Target, a cytokinin riboside 5'-monophosphate phosphoribohydrolase from Alphaproteobacteria: MANFCVFGGAAKGTSDQFVADAETIGRMLAARGHKLTYGGGRTGLMGAVSGGALDAGGHVHGIIPHFLESLEVGNHKVQELEVVENMHERKAKMYGQADGFIVLPGGLGTMDEWMEVMTWNQLGLLNAPVFVLNTDGYWQALLDMLEHANKTGFIHSKGVFELYIGATPDQLIDLIDGQKRATG

Starting binder, a nanobody: QVQLVESGGGLVQAGGSLRLSCAASGFTSGITGYAWYRQAPGKEREWVAAILRYVDRPRYADSVKGRFTISRDNAKNTVYLQMNSLKPEDTAVYYCNVVIFPSPLDYEQYWGQGTQVTVSA

Predicted complex (target, then binder):
Amino acid sequence: MANFCVFGGAAKGTSDQFVADAETIGRMLAARGHKLTYGGGRTGLMGAVSGGALDAGGHVHGIIPHFLESLEVGNHKVQELEVVENMHERKAKMYGQADGFIVLPGGLGTMDEWMEVMTWNQLGLLNAPVFVLNTDGYWQALLDMLEHANKTGFIHSKGVFELYIGATPDQLIDLIDGQKRATG
Amino acid sequence: QVQLVESGGGLVQAGGSLRLSCAASGFTSGITGYAWYRQAPGKEREWVAAILRYVDRPRYADSVKGRFTISRDNAKNTVYLQMNSLKPEDTAVYYCNVVIFPSPLDYEQYWGQGTQVTVSA
């Protein structure tokens, strides 16, 4: 049993496949007895992944800052909806409790979170695997840019670029099943 | 002036124990987290353990899991590494590392001078 912190868009994207894949990831994590931690919202792909996990009987922990709770009407279906004072506390708790990270399709907020956890890994704060769901190749341009940054010498590659990339939920879950992370 | 003062290294027989500490001072912003690294002769520095200031969830390299325990005392800005069941392979200079974020995307990383740990067969 592991705790996965999931990032993804508040929007659904332009293809039904984005929502379907996000729901499937949530369901697959729950079926394996894994816990899901996320930002606590109920819309877009964050709603899809949390809903998929809940529908399969999984444990879902939402972490939402106080100023966003009323706007999102926090997802009250989760087992834990933790309200925190600010975004800094939200990030520290989401990242600090996770055994691994899952990156779904998303916009700038998802990109921010993804790059931040990679930076925390580079700084030795987390040392946790990052799994990327590349539905319909959505992330491919950014993955190419990260490879380019590494080859050009702007990113230190020791362990930081062992990104685990799946084009489908099945591929990503197989990569997750291949990893062993014990809680300390 | 930022200072990291490491202590607790030394010579110990295999199977023995040591406790390292690293006291951090001179920071004007809050510490985000602590880590321990080590560097054996002729090898690159490797990550050993980490703990965040506000999340009580230590993290360990596989090679030390179950034998080493990282902890901290936030009131003293001090991080510890309890090393049990030491092996000759644990022989290295151990470095503490402190990370701060003065702003969300602006990080600073500070290193101690290192303390020698030698484990004899």
């Amino acid at each position: 049993m592991a705790n996965f912190c999931v990032f993804g868009g508040a929007a659904k994207g332009t293809s039904d496949q984005f929502v379907a894949d996000a729901e499937t990831i949530g369901r697959m994590l729950a079926a394996r007895g894994h816990k899901l931690t996320y930002g606590g919202g109920r819309t877009g792909l964050m709603g899809a992944v949390s809903g998929g996990a809940l529908d399969a009987g999984g444990h879902v922990h939402g972490i939402i800052p106080h100023f966003l709770e009323s706007l999102e009407v926090g997802n009250h279906k989760v087992q834990e909806l933790e309200v925190v004072e600010n975004m800094h506390e939200r990030k520290a708790k989401m990242y600090g409790q996770a055994d691994g990270f899952i990156v779904l399709p998303g916009g700038l907020g998802t990109m921010d979170e993804w790059m931040e956890v990679m930076t925390w890994n580079q700084l030795g704060l987390l040392n946790a695997p990052v799994f990327v769901l590349n539905t319909d190749g959505y992330w491919q341009a950014l993955l190419d840019m990260l490879e380019h940054a590494n080859k050009t010498g702007f990113i230190h590659s020791k362990g930081v670029f062992e990104l685990y990339i799946g084009a489908t939920p099945d591929q990503l879950i197989d990569l997750i099943d291949g990893q062993k992370r014990a809680t300390g | 002036q930022v200072q990291l003062v490491e202590s607790g290294g030394g010579l110990v027989q295999a199977g023995g124990s040591l406790r390292l500490s690293c006291a951090a001072s001179g920071f004007t912003s809050g510490i985000t987290g602590y880590a321990w690294y080590r560097q054996a002769p002729g090898k690159e520095r490797e990550w050993v353990a980490a703990i965040l200031r506000y999340v009580d969830r230590p993290r360990y390299a596989d090679s030390v899991k179950g034998r080493f325990t990282i902890s901290r005392d936030n009131a003293k800005n001090t991080v510890y590494l309890q090393m049990n069941s030491l092996k000759p392979e644990d022989t290295a200079v151990y470095y503490c590392n402190v990370v701060i974020f003065p702003s969300p995307l602006d990080y600073e990383q500070y290193w101690g001078q290192g303390t020698q740990v030698t484990v004899s067969a």

The site spans two helical stretches of the target, His88 to Gln97 and Glu116 to Leu123, and the loop following each. It offers hydrophobic side chains, including Trp120, Leu123 and Leu125, alongside charged groups and exposed backbone. Numbering runs sequentially along each chain, with no antibody scheme.

Every structure and binding outcome here comes from computation rather than experiment. Mutations are always in the binder, and each design is compared with the best so far, called the reference.

## Design 1: position 59

Is R59K a good or bad idea for binding?

Prediction: a bad idea; binding drops. In CDR2, Arg59 hydrogen-bonds to the target backbone at Tyr95, Gly96 and Ala98 and rests against Leu126. Lysine keeps only the Ala98 bond. The charge is unchanged, so arginine's broad, branched set of hydrogen-bond donors probably matters.

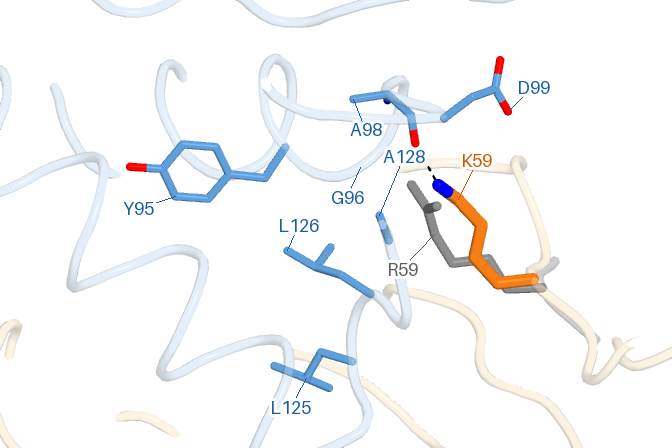
R59K near target Tyr95, Gly96 and Ala98, with the old side chain gray, the new one orange and target residues blue. Only one of the repeated predictions is pictured each time, with dashes for its possible hydrogen bonds; a bond that most other predictions lack is treated as absent in the text.

## Design 2: positions 35 and 55

Should A35Y+V55E count as a gain-of-binding variant?

Prediction: no, it loses heavily, and no reliable complex emerges. In the reference, CDR1 Ala35 grazes target Gly124 and CDR2 Val55 lies against target Gly96. Tyrosine may crowd the former spot, or glutamate may be costly to bury at the latter.

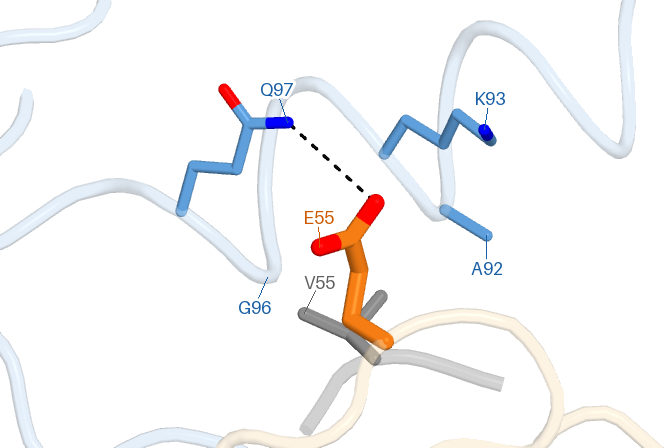
V55E near target Lys93, Gly96 and Gln97.

## Design 3: positions 32 and 55

Would T32V+V55G be a gain or a loss?

Prediction: a loss. CDR1 Val32 meets target Trp120 just as threonine does, while binder Gly55 gives up valine's contact with target Gly96. That missing contact is a plausible cause, though the mutations are not separated.

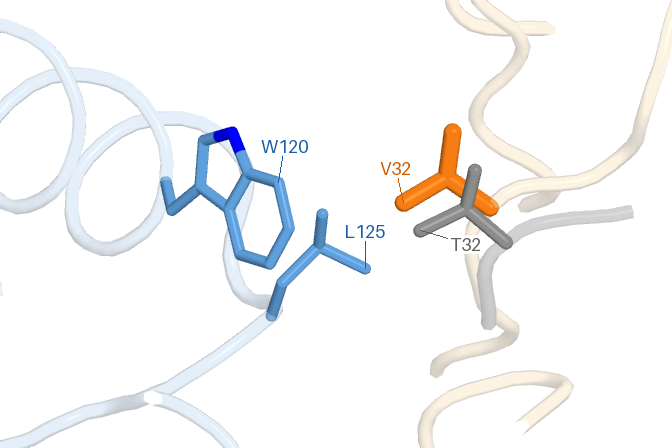
T32V beside target Trp120 and Leu125.

## Design 4: position 33

Briefly, what does G33A do to binding?

Prediction: it impairs it. The added CDR1 methyl makes firmer contact with target Leu125, and binder Arg57 and Leu105 gain contacts too. However, framework Trp47 loses its hydrogen bond to target Gly124, and binder Arg59 loses those to Tyr95 and Ala98. Even a methyl may shift the fit.

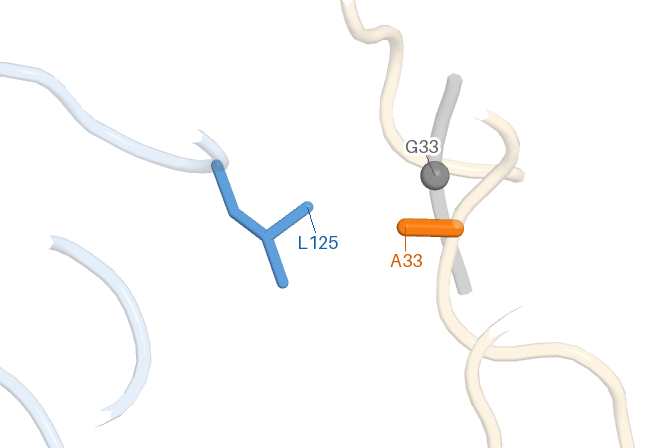
G33A beside target Leu125.

## Design 5: positions 55 and 58

Is V55G+P58A bad news for binding?

Prediction: yes, binding suffers. Binder Gly55 only brushes target Gly96, and neither proline nor alanine at 58 holds a contact. Despite new contacts elsewhere, binder Arg59 loses its bond to Gly96. Both mutations could make CDR2 more flexible.

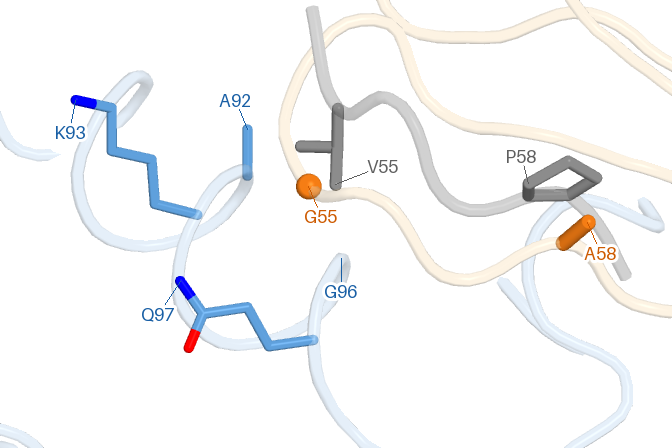
V55G+P58A, with target Ala92, Lys93, Gly96 and Gln97.

## Design 6: position 59

R59I: good idea or bad idea?

Prediction: a bad idea; affinity falls. Isoleucine sits against target Leu126 and Asn127, but its side chain cannot donate arginine's hydrogen bonds. New backbone bonds from binder Tyr37 and Arg57 apparently do not compensate.

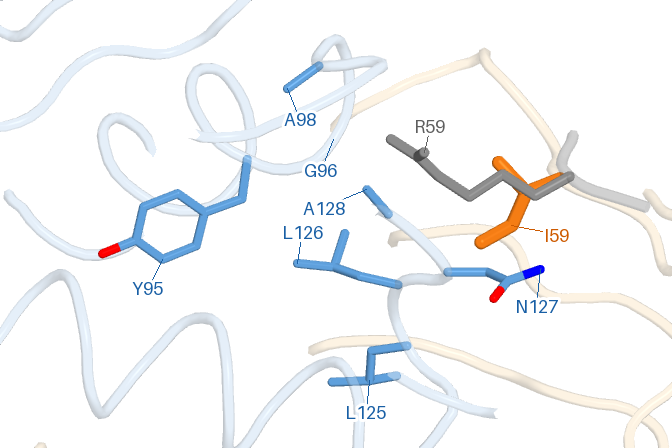
R59I near target Tyr95, Gly96, Ala98, Leu126 and Asn127.

## Design 7: position 55

Should V55Y be considered a gain-of-binding variant?

Prediction: no, binding is about the same. The ring extends valine's contact with target Gly96 to Lys93 and Gln97, and binder Arg57 gains backbone bonds. There seems to be room for bulk without a reward for it. The starting binder remains the reference.

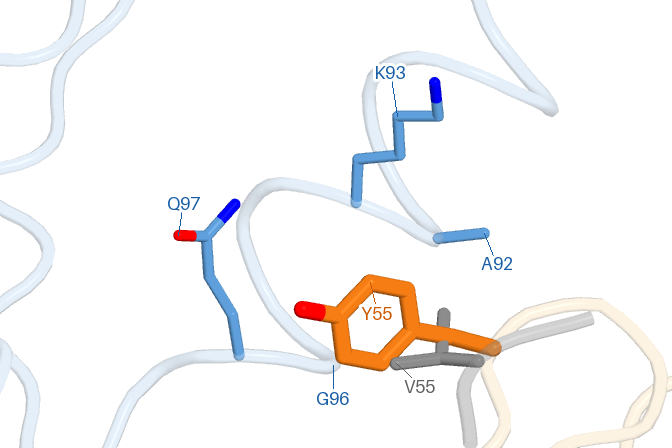
V55Y beside target Lys93, Gly96 and Gln97.

## Design 8: positions 32 and 52

Is T32N+L52D a gain or a loss?

Prediction: a large loss, with no dependable binding arrangement. Binder Thr32 and CDR2 Leu52 both touch target Trp120, and Leu52 also covers Leu125. A more polar amide and a negative charge probably suit this hydrophobic patch poorly.

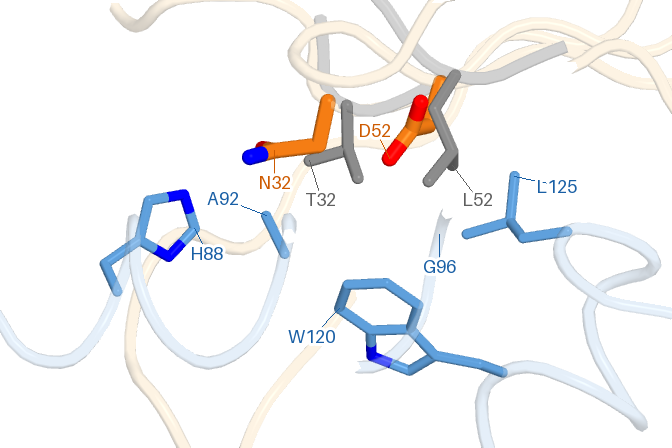
T32N+L52D near target Trp120 and Leu125.

## Design 9: position 107

In brief, how does Y107A affect binding?

Prediction: it has little effect. CDR3 Tyr107 lies against target Thr119 and Leu123, and alanine retains the Leu123 contact. The ring seems to contribute little in this setting. The reference is unchanged.

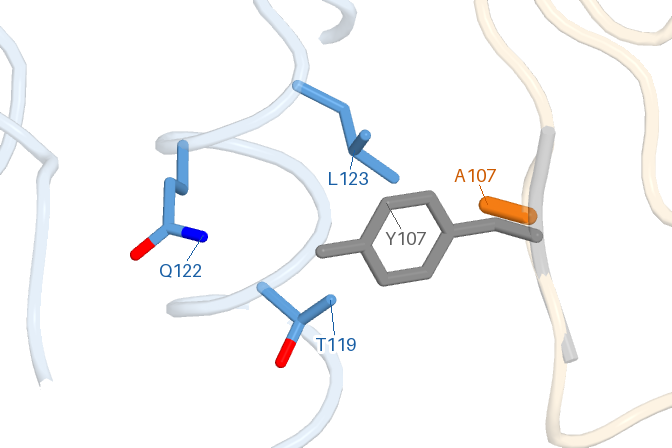
Y107A near target Thr119 and Leu123.

## Design 10: positions 99 and 107

Does V99L+Y107K spell trouble for binding?

Prediction: yes, binding suffers badly, and its geometry becomes uncertain. In the reference, CDR3 Val99 nestles against target Leu123 and Leu125. Leucine may be too large there, or lysine at 107 may put a charge too near the Leu123 its predecessor covers.

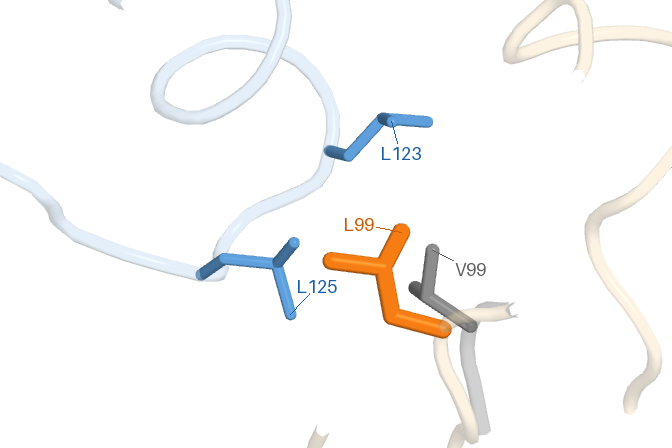
V99L laid onto the reference's pose, beside target Leu123 and Leu125.

## Design 11: positions 32 and 101

Is T32V+F101E a good or bad idea?

Prediction: a good idea; affinity rises. Binder Val32 now touches target Leu125 as well as Trp120. CDR3 Glu101 gives up phenylalanine's contact with Trp120 and approaches target Glu116, ordinarily an unfavorable pairing. Meanwhile, binder Tyr107 gains hydrogen bonds to Glu116 and Trp120, which may outweigh the repulsion. Neither mutation can take sole credit, and the pair becomes the reference.

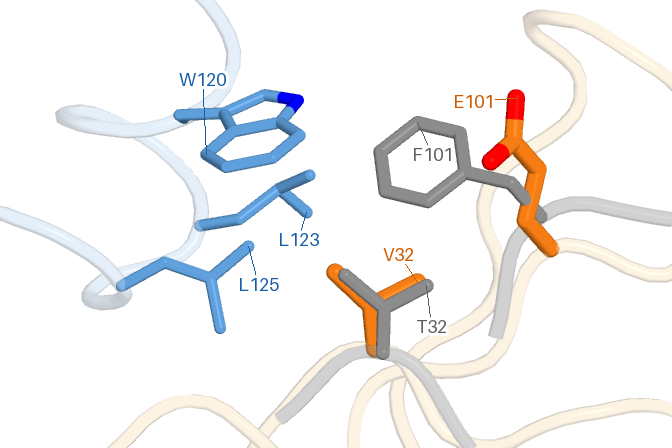
T32V+F101E near target Trp120, Leu123 and Leu125.

## Design 12: positions 57 and 99

Does R57S+V99W qualify as a gain-of-binding variant?

Prediction: no, it loses greatly, leaving no trustworthy model of the complex. In the reference, CDR2 Arg57 touches target Gln97 and forms a salt bridge with target Asp99. Serine cannot supply that charge, and tryptophan may overfill binder Val99's place beside target Leu123 and Leu125.

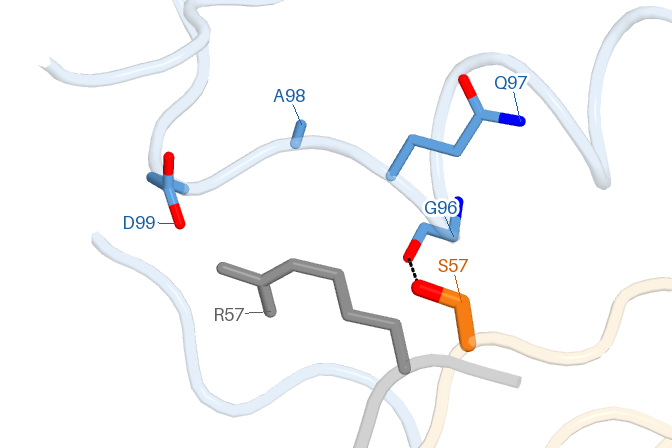
R57S near target Gln97 and Asp99.

## Design 13: positions 57 and 97

Would R57K+N97M bring a gain or a loss?

Prediction: a gain. Binder Lys57 preserves the contact with target Gln97 and the salt bridge to target Asp99. In CDR3, Met97 only skims target Leu123, as asparagine does. These contacts do not explain the result. Both mutations join the reference.

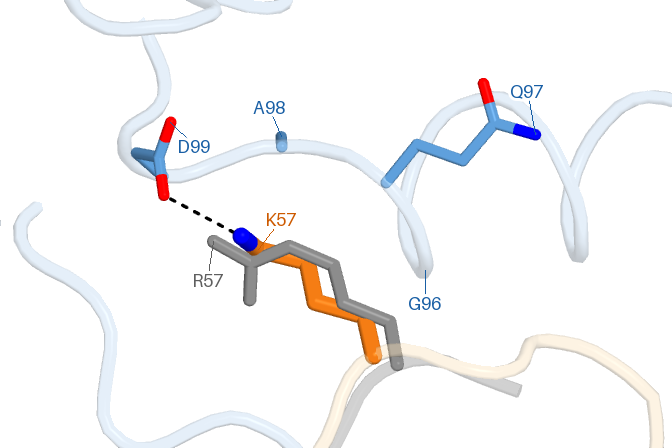
R57K beside target Gln97 and Asp99.

## Design 14: positions 34 and 107

Briefly, Y34W+Y107N and binding?

Prediction: the pair impairs it. Either ring at CDR1 position 34 just grazes target Leu125. Binder Tyr107, however, now hydrogen-bonds to target Lys91, Glu116 and Trp120, whereas asparagine only touches Leu123. The salt bridge that binder Glu101 makes with Lys91 in this reference also disappears. Tyr107 may matter more here than in design 9, though Y34W could contribute.

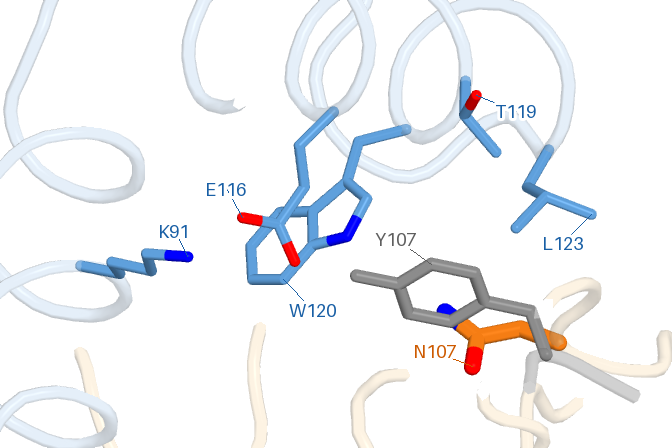
Y107N near target Lys91, Glu116, Trp120 and Leu123.

## Design 15: positions 59 and 97

Is R59S+M97V bad news for binding?

Prediction: yes, it falls sharply. Binder Ser59 holds no lasting contact, forfeiting arginine's bonds to target Gly96 and Ala98 and its contact with Leu126. Binder Val97, like methionine, scarcely reaches target Leu123. Given designs 1 and 6, losing arginine is the likelier cause.

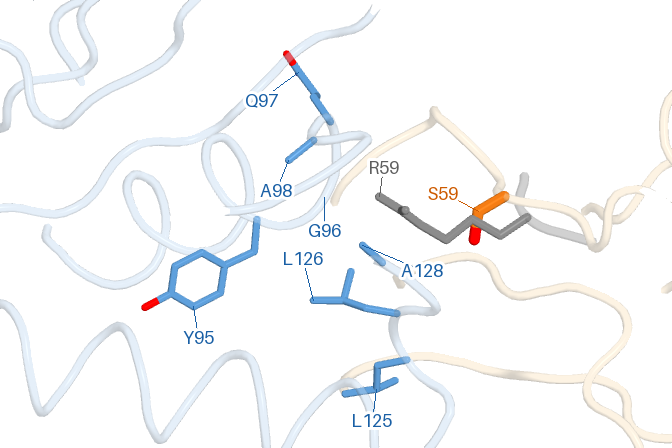
R59S near target Gly96, Ala98 and Leu126.

## Design 16: position 54

Y54M: good idea or bad idea?

Prediction: a good idea; binding strengthens. CDR2 Tyr54 has no consistent target contact, whereas methionine settles against target Glu89 and Ala92. Its flexible, nonpolar chain probably fits this helix surface more easily than a rigid ring. The mutation is kept.

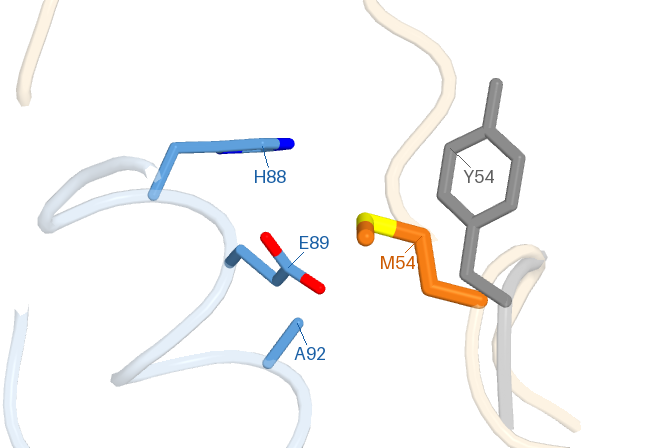
Y54M beside target His88, Glu89 and Ala92.

## What the target favors

Design 16 is the best overall, carrying T32V+Y54M+R57K+N97M+F101E. Its modelled interface is confident, and its predicted binding is far better than the starting binder's.

Final sequence: QVQLVESGGGLVQAGGSLRLSCAASGFTSGIVGYAWYRQAPGKEREWVAAILRMVDKPRYADSVKGRFTISRDNAKNTVYLQMNSLKPEDTAVYYCMVVIEPSPLDYEQYWGQGTQVTVSA

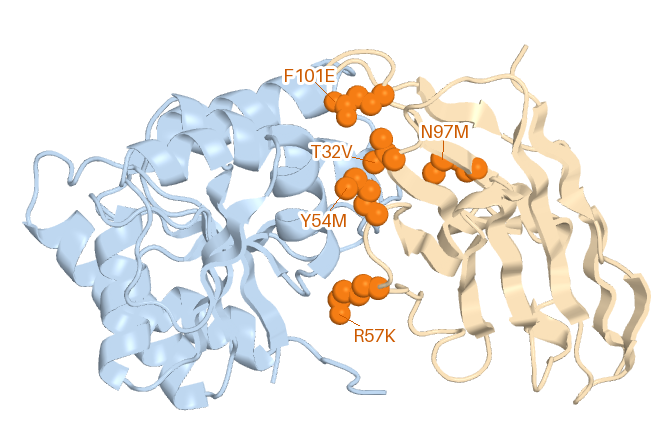
The final complex, with the target pale blue, the binder pale orange and side chains that differ from the start as orange spheres.

The predictions favor nonpolar cover for target Trp120, Leu123 and Leu125, supplied by binder Val32, Ala50, Leu52 and Val99. Along the other helix they favor methionine at binder position 54 and accept valine or tyrosine at 55.

Among polar contacts, they favor arginine at binder position 59 for the target backbone, and a positive charge at 57 facing target Asp99. Binder Trp47 and Gln109 add backbone bonds, though neither is varied. With Glu101 present, they appear to favor keeping binder Tyr107 beside target Lys91, Glu116 and Trp120.

The clearest predicted pitfalls are replacing binder Arg59 and enlarging Gly33. Paired mutations also suggest avoiding extra bulk at binder positions 35 and 99, acidic side chains at 52 and 55, and glycine at 55.